The target was a putative ribonuclease (polynucleotidyl transferase) from a prophage of Sodalis, possibly one domain of the full protein, and the binder was a nanobody of 120 residues.

Target sequence: MMNHLMIDIETLGVRASAPLAAIGAVFFEPSTGQLGKAFYARVDPRSDEAAGARAEVDTALWWLRQDTEARAELIIEPRSSARDALNAFLNYINASQIPAGRKHLNIWCKGGNFDVGILDAAFERHGLPIPWHYWRVRDMRTLQCLAQATGYCSPARQILKHHTGEDAYYQAQVVAEIWQRHSDAFIEHC

Starting nanobody: QVQLQESGGGLVQAGGSLRLSCAASGRTDGIAEMAWFRQTPGKEREFVAAIYLPGGYKLYADSVKGRLTISRGNAKNTVSLQMNVLKPDDTAVYYCAADTDDPESDELYWGQGTQVTVSS

In silico complex, binder last:
């Protein structure tokens, strides 16, 4: 049973109060690189603002400078309310974590203060439980920094930027490659 | 350590009802979530329902929404699963599970399971 989950989000801000615009995730096994079940939801950020999220002007301007295809992720319909998308995300996580449960669920993200900080706040403002333990959050940039010091180079991106479902796949691939490169050291720590 | 004991399983006709109970004992003060899972032979355990104890928030698998209800039991550290309009597909061993908010423990606690059999 896979117990590693890569998460990537799109938002209208960088602070914890930022409205959600998309959630992407995929389960994976880093020792083999096998991908499991994926999740993707487009979120109506206005519904998140109704619950107390606040869009940030600097992030809005940043989105306006992106390519047309990247900006389209913010406006493509249909979109779920933030509460419905977060509830669906909870169901996706809970359906997939047998027998490991939350105790053994490893959450990977590219910037733990960003993705997890915003998601933690979003779950809280919608009155939903956070589906992971905070001490099991892994920051892939920390892992990349170590790997790059030994000559690792990330694979080329061949997917649409700023589509969280595709970003999560790429990020899981990177973590799995680094994991396999250093697998003997990881085994000794088990 | 936490010990979990399920009860209330048995044989029931399709369309009938059962109520499962799970009692936690031992070091129960750290339990943050309790859940029900079920397993049929040859398949992996599947999620049925969970309750987050501080706020009472409940989650259900899509296959059981509207028919099964998780709730706190009358006794401390007890949860129940009310099972209505049972179908033959609900036949399984039902397991209680508990998760604690202890970062020093990797253990997820499981009960021994209770058999539910739904006949045509």
């Amino acid at each position: 049973m896979m117990n590693h989950l890569m998460i990537d989000i799109e938002t209208l801000g960088v602070r914890a109060s930022a409205p959600l615009a998309a959630i992407g995730a995929v389960f994976f096994e880093p020792s083999t690189g096998q991908l499991g079940k994926a999740f993707y939801a487009r979120v109506d950020p206005r519904s998140d603002e109704a619950a107390g999220a606040r869009a940030e002007v600097d992030t809005a301007l940043w989105w306006l400078r992106q390519d047309t295809e990247a900006r389209a992720e913010l406006i493509i319909e249909p979109r779920s309310s933030a509460r419905d998308a977060l509830n669906a995300f909870l169901n996706y996580i809970n359906a997939s974590q047998i027998p490991a449960g939350r105790k053994h669920l490893n959450i990977w993200c590219k910037g733990g203060n960003f993705d997890v900080g915003i998601l933690d706040a979003a779950f809280e403002r919608h009155g939903l439980p956070i589906p992971w333990h905070y001490w099991r959050v892994r920051d892939m940039r920390t892992l990349q920094c170590l790997a790059q010091a030994t000559g690792y180079c990330s694979p080329a991106r061949q997917i649409l930027k700023h589509h969280t479902g595709e970003d999560a796949y790429y990020q899981a691939q990177v973590v799995a490659e680094i994991w396999q490169r250093h697998s003997d050291a990881f085994i000794e720590h088990c | 350590q936490v010990q979990l004991q399920e009860s209330g399983g048995g044989l029931v006709q399709a369309g009938g009802s059962l109520r499962l109970s799970c009692a936690a004992s031992g070091r129960t003060d750290g339990i943050a979530e309790m859940a029900w899972f079920r397993q049929t032979p040859g398949k992996e355990r599947e999620f049925v329902a969970a309750i987050y104890l501080p706020g009472g928030y409940k989650l259900y698998a899509d296959s059981v929404k509207g028919r099964l209800t998780i709730s706190r039991g009358n006794a401390k550290n007890t949860v129940s699963l009310q099972m209505n309009v049972l179908k033959p597909d609900d036949t399984a061993v039902y397991y209680c599970a508990a998760d604690t908010d202890d970062p020093e423990s990797d253990e997820l606690y499981w009960g021994q399971g209770t058999q539910v059999t739904v006949s045509s």

The site combined helical residues (N87, L90, N91, N94, A95, I98, P99, R102, K103 and H104) with loop residues (G127, L128, P129, H133, Y134 and W135). Numbering runs sequentially along each chain, not by an antibody scheme, and replacements always refer to the binder. Every structure and binding outcome here was computed, and none was measured. The starting design could not be placed on the target with confidence.

## Variant 1

Y52W+G55Q on the target: a probable improvement. With these CDR2 replacements the nanobody took up a defined pose, in which W52 and Q55 both lay against target P129. Proline offers a nonpolar ring that suits an indole or the methylenes of glutamine, so added packing was a plausible cause, though neither replacement was tested alone. Both were carried forward.

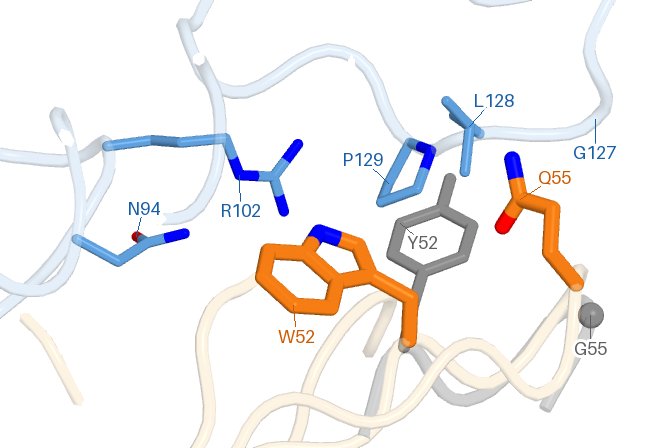
Y52W+G55Q near target R102, L128 and P129, with old side chains in gray, new ones in orange and target residues in blue. Throughout, dashed lines are the polar contacts of just the one model drawn; a bond that most other predictions lack is treated as absent in the text.

## Variant 2

Were the binder to take on L59F+S105K, the predicted result would be weaker binding than the best design so far. L59 in CDR2 had rested on target N94, and S105 in CDR3 had made a backbone hydrogen bond to target K103. The variant had no reliable pose, leaving the cause unclear, and was dropped.

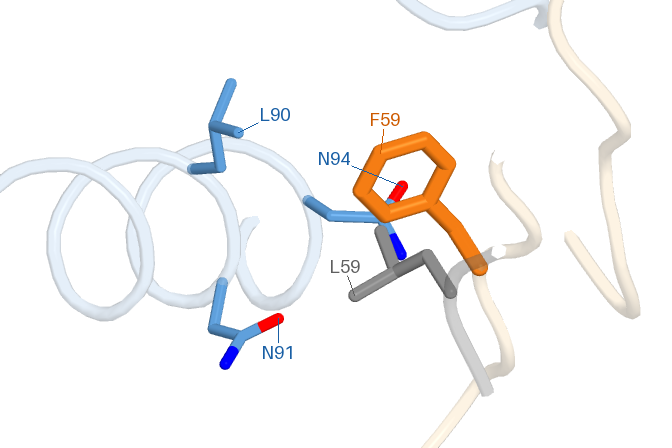
L59F beside target L90, N91 and N94.

## Variant 3

The predicted outcome of A32S+D101E+S105K was better engagement of the target. A32 in CDR1 had only grazed target R102, whereas S32 hydrogen-bonded to it. D101 in CDR3 had brushed target H133 and W135, while the longer E101 formed a salt bridge with R102. K105 preserved the backbone bond to target K103. Giving the arginine polar partners probably helped, and all three replacements were kept.

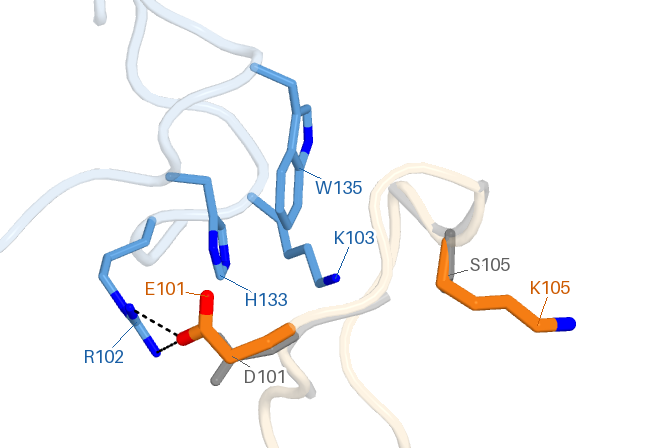
D101E+S105K with target R102, K103, H133 and W135.

## Variant 4

E33T+D99Q brought a large predicted loss of binding. E33 in CDR1 had formed a salt bridge with target R102. D99 in CDR3 had paired with both R102 and K103 of the target, packed against that lysine and hydrogen-bonded to H133. Removing both negative charges from this basic patch may explain why no dependable pose remained. The pair was discarded.

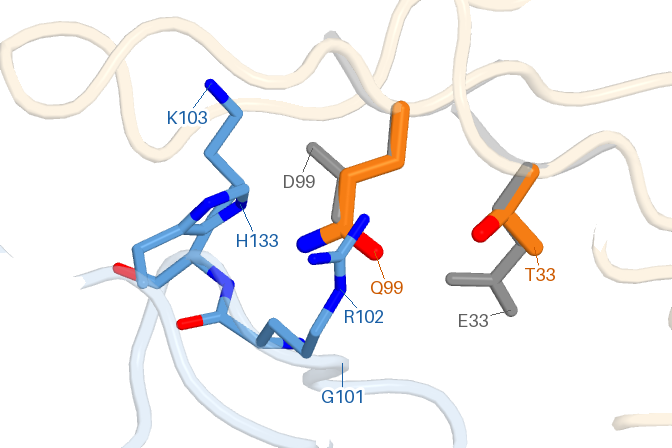
E33T+D99Q laid onto the earlier design's pose, near target R102, K103 and H133.

## Variant 5

With L59F+D106N+L108D, the binder would be expected to bind less well. L59 had contacted target N94, while in CDR3, D106 had made a backbone hydrogen bond to target H104 and L108 had skimmed target K103. The variant could not be positioned reliably, so its contacts could not single out a cause. It was set aside.

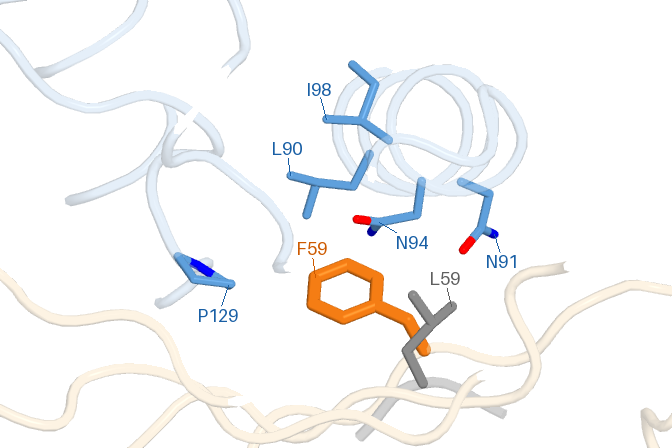
L59F among target L90, N91, N94 and I98.

## Variant 6

For Y57R+T100V+D106N, the computed outcome was a steep loss of engagement. Y57 in CDR2 had hydrogen-bonded to target N87 and N91 while lying against L90, L128 and P129. The binder's T100 and D106 had made backbone bonds to target K103 and H104, respectively. No trustworthy pose survived, and nothing was kept. Arginine probably suited the partly nonpolar surface poorly, although the other replacements may have contributed.

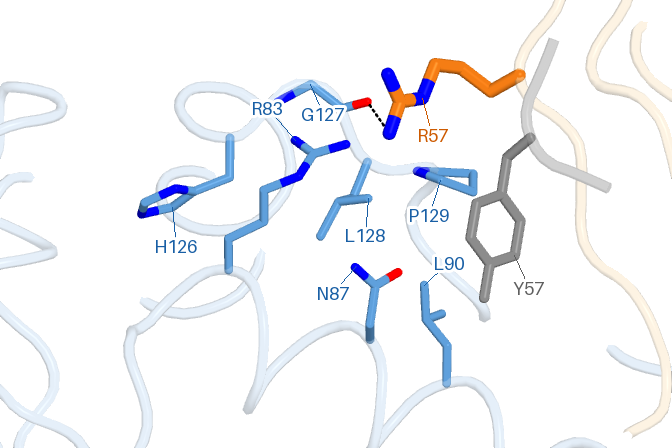
Y57R near target N87, L90, L128 and P129.

## Variant 7

E33R+Y57L on the target: a probable severe impairment. Arginine put a positive charge where E33 had paired with target R102. Leucine remained hydrophobic but lacked the hydroxyl that tyrosine offered target N87 and N91. Either change could have cost the design its pose, and both were rejected.

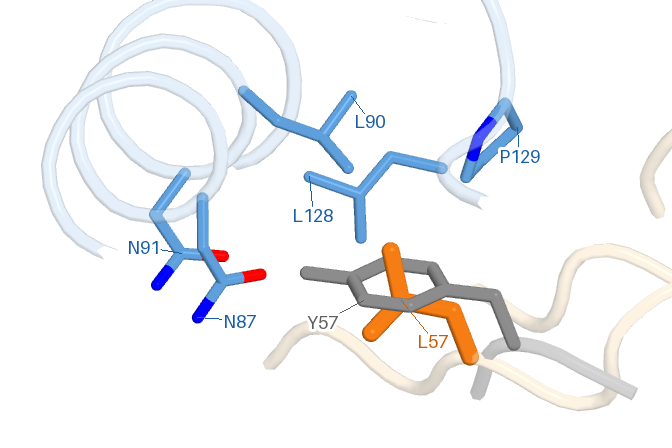
Y57L with target N87, L90, N91 and P129.

## Variant 8

Were the binder to adopt G30T+E33S+D106N, the modelled result would be improved binding. Position 30 in CDR1 had no lasting target contact before or after. S33 gave up the salt bridge to target R102, and N106 traded a backbone bond to target H104 for light contact with K103, H104 and R136. Elsewhere, binder Q55 gained packing on target L128, while binder D99 lost its bridge to R102.

These contacts did not readily explain the gain, but they showed that an acid at 33 was dispensable. All three replacements were carried forward.

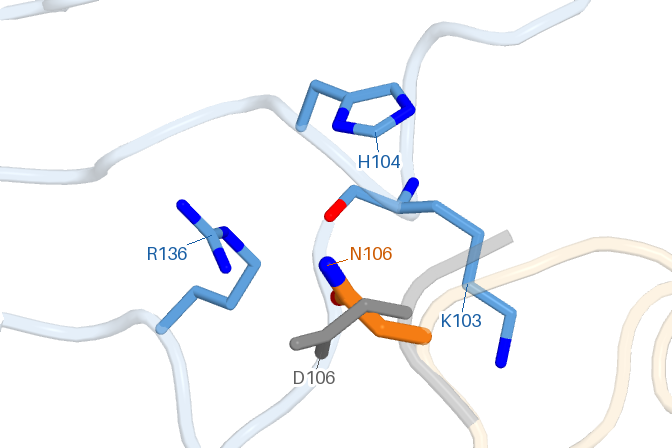
D106N beside target K103, H104 and R136.

## Variant 9

The expected outcome of Y57W+E101D+P103K was much weaker engagement. Y57 had packed against target L90 and P129 and hydrogen-bonded to N91. E101 had engaged target R102 and H133, and P103 in CDR3 had rested on target W135. A bulkier ring, a shorter acid or the loss of a rigid proline could each have disturbed the fit. The pose became uncertain, and the variant was dropped.

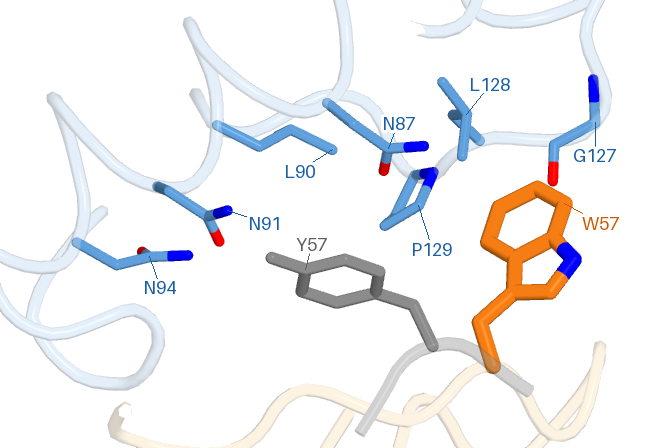
Y57W near target L90, N91, L128 and P129.

## Variant 10

Y57T+P103T was predicted to impair binding sharply. Threonine retained a hydroxyl at 57 but was probably too short to cover target L90 and P129 while reaching N91. At 103 it removed the proline ring that had met target W135. No convincing pose emerged, and neither replacement was kept.

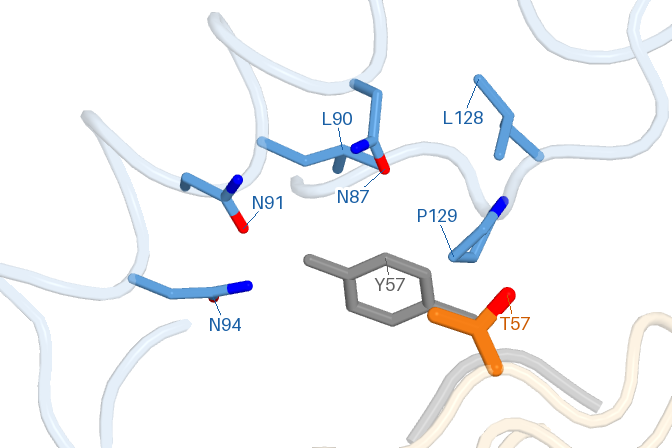
Y57T laid onto the earlier design's pose, with target L90, N91 and P129.

## Variant 11

With G56N+L59F, the binder would be expected to bind better. Position 56 in CDR2 made no stable target contact either way. F59 extended leucine's packing on target N94 to include A95, and binder D99 regained its salt bridge to target R102. The broader ring may have covered the helix better, but L59F had also appeared in two losing variants, so any benefit seemed to depend on the surrounding sequence. Both replacements were retained.

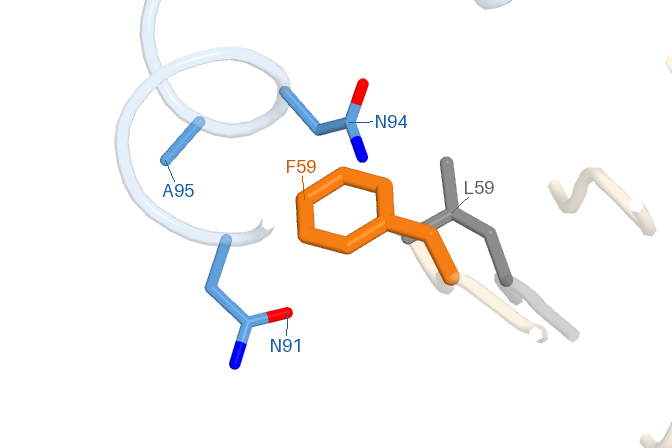
L59F with target N91, N94 and A95.

## Variant 12

For Y57K+L108P, the predicted outcome was a heavy loss of engagement, and both were discarded. Y57 had contacted target L90, N91 and P129, whereas L108 had only brushed target G101 and K103. The pose again became unreliable. Proline may have distorted CDR3, but every replacement of Y57 had now accompanied a large predicted loss, suggesting that tyrosine's combination of ring and hydroxyl mattered.

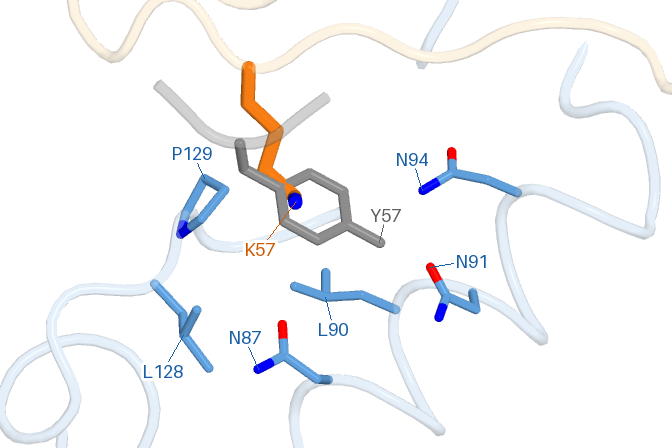
Y57K near target L90, N91, L128 and P129.

## Variant 13

F59L+L108D on the target: a probable impairment. Leucine held on to target N94 but lost A95, and D108 lay loosely near target A100, K103 and H104. Binder Y57 switched its hydrogen bond from target N91 to N87 and gained packing on L128. Target K103 lost both its packing with binder D99 and its backbone bond with binder T100. A weaker hold on the helix and the lysine plausibly explained the result, and the pair was not kept.

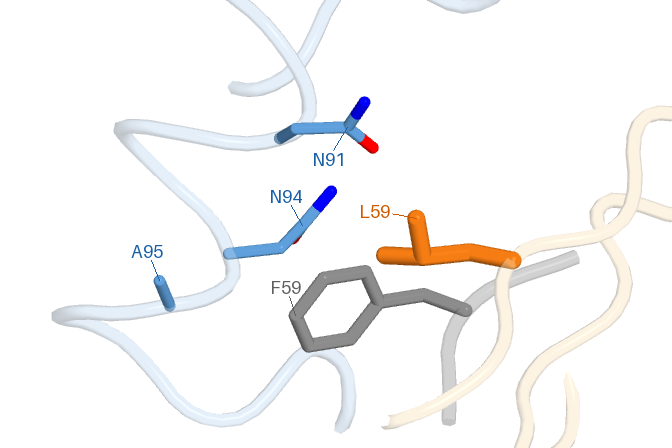
F59L beside target N91, N94 and A95.

## Variant 14

Were the binder to take on P54K alone, the predicted result would be stronger binding. Neither residue at this CDR2 position made a persistent target contact, so the contacts offered no explanation. Removing proline might have let the loop settle differently. K54 was carried forward.

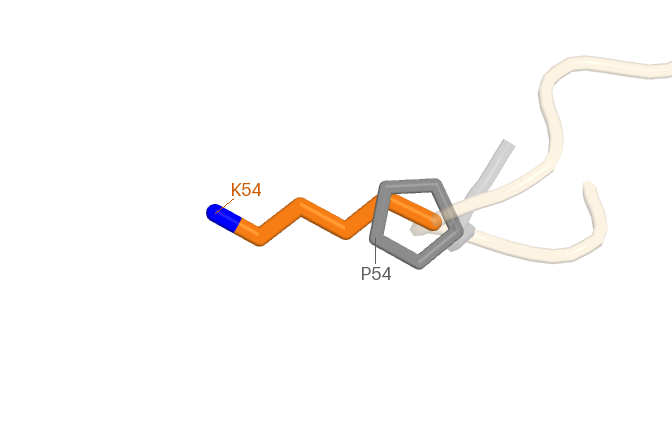
P54K, with no target residue close enough to be drawn.

## Variant 15

The computed outcome of K58T+E104D was essentially no change in engagement. Neither position, 58 in CDR2 or 104 in CDR3, held a target contact before or after. Binder D102 gained a backbone hydrogen bond to target K103, while framework F47 lost its packing on target P99, shifts that may have offset each other. The best design so far stayed as it was.

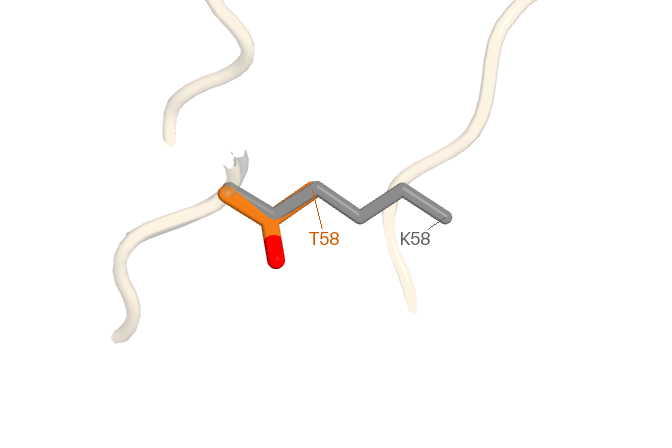
K58T, with no target residue near enough to be shown.

## Variant 16

K58T+E104D+L108D gave a predicted improvement in binding, and all three were kept. T58 and D104 again made no steady contact, and D108 exchanged leucine's packing on target A100 for a glancing contact with K103. Binder W52 gained packing on target R102, and binder Y57 gained a hydrogen bond to target N87 and packing on L128. Binder E101 lost its salt bridge to R102.

Comparison with the previous variant credited L108D in this background. Its effect was probably indirect and dependent on context, since it formed no salt bridge and had appeared in two losing variants.

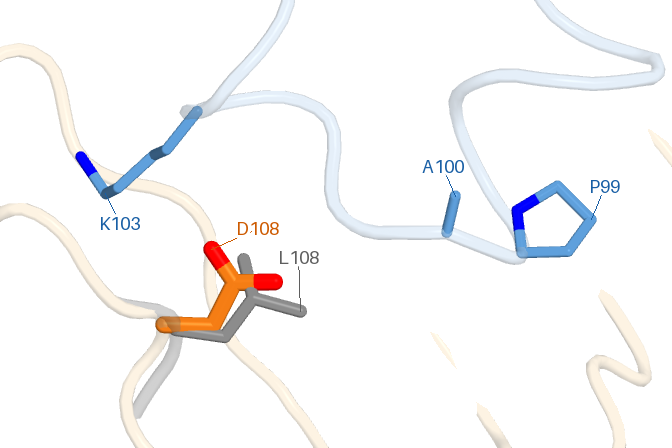
L108D with target P99, A100 and K103.

## The final design

Variant 16 was the best overall, with a confidently modelled interface and far better predicted binding than the start.

Final nanobody: QVQLQESGGGLVQAGGSLRLSCAASGRTDTISSMAWFRQTPGKEREFVAAIWLKQNYTFYADSVKGRLTISRGNAKNTVSLQMNVLKPDDTAVYYCAADTEDPDKNEDYWGQGTQVTVSS

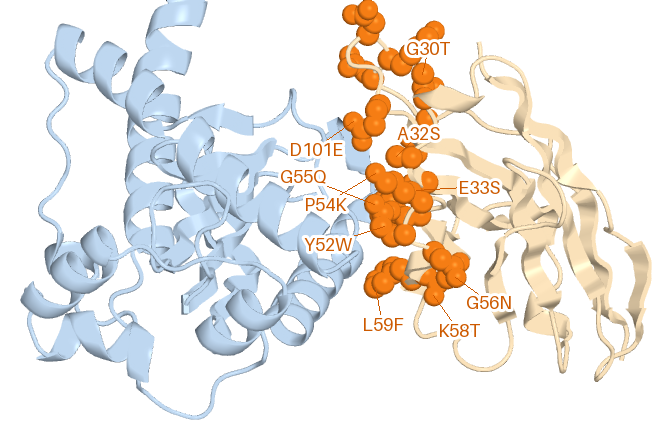
The whole final complex, with the target in pale blue, the binder in pale orange and side chains that differ from the start as orange spheres.

The predictions favored an aromatic CDR2 against the target's helix and neighboring loop. Binder Y57 bonded to target N87 and N91 while covering L90, L128 and P129. Binder W52 lay on target I98, R102 and P129, binder Q55 on G127 through P129, and binder F59 on N91, N94, A95 and I98. The binder's F37, F47 and A50 completed the nonpolar cover of target I98 and P99.

At the basic patch, the predictions favored acids and hydrogen-bonding groups. Binder D99 paired with target R102 and K103 and, like binder E101, bonded to H133. The hydroxyl-bearing S32 met target R102, the binder's T100 and K105 held target K103 through backbone bonds, and binder P103 rested on target W135.

The changes to avoid, on these predictions, were replacing Y57 above all, and probably neutralizing D99, replacing P103 or putting a positive charge at 33, although each was tested only alongside other replacements.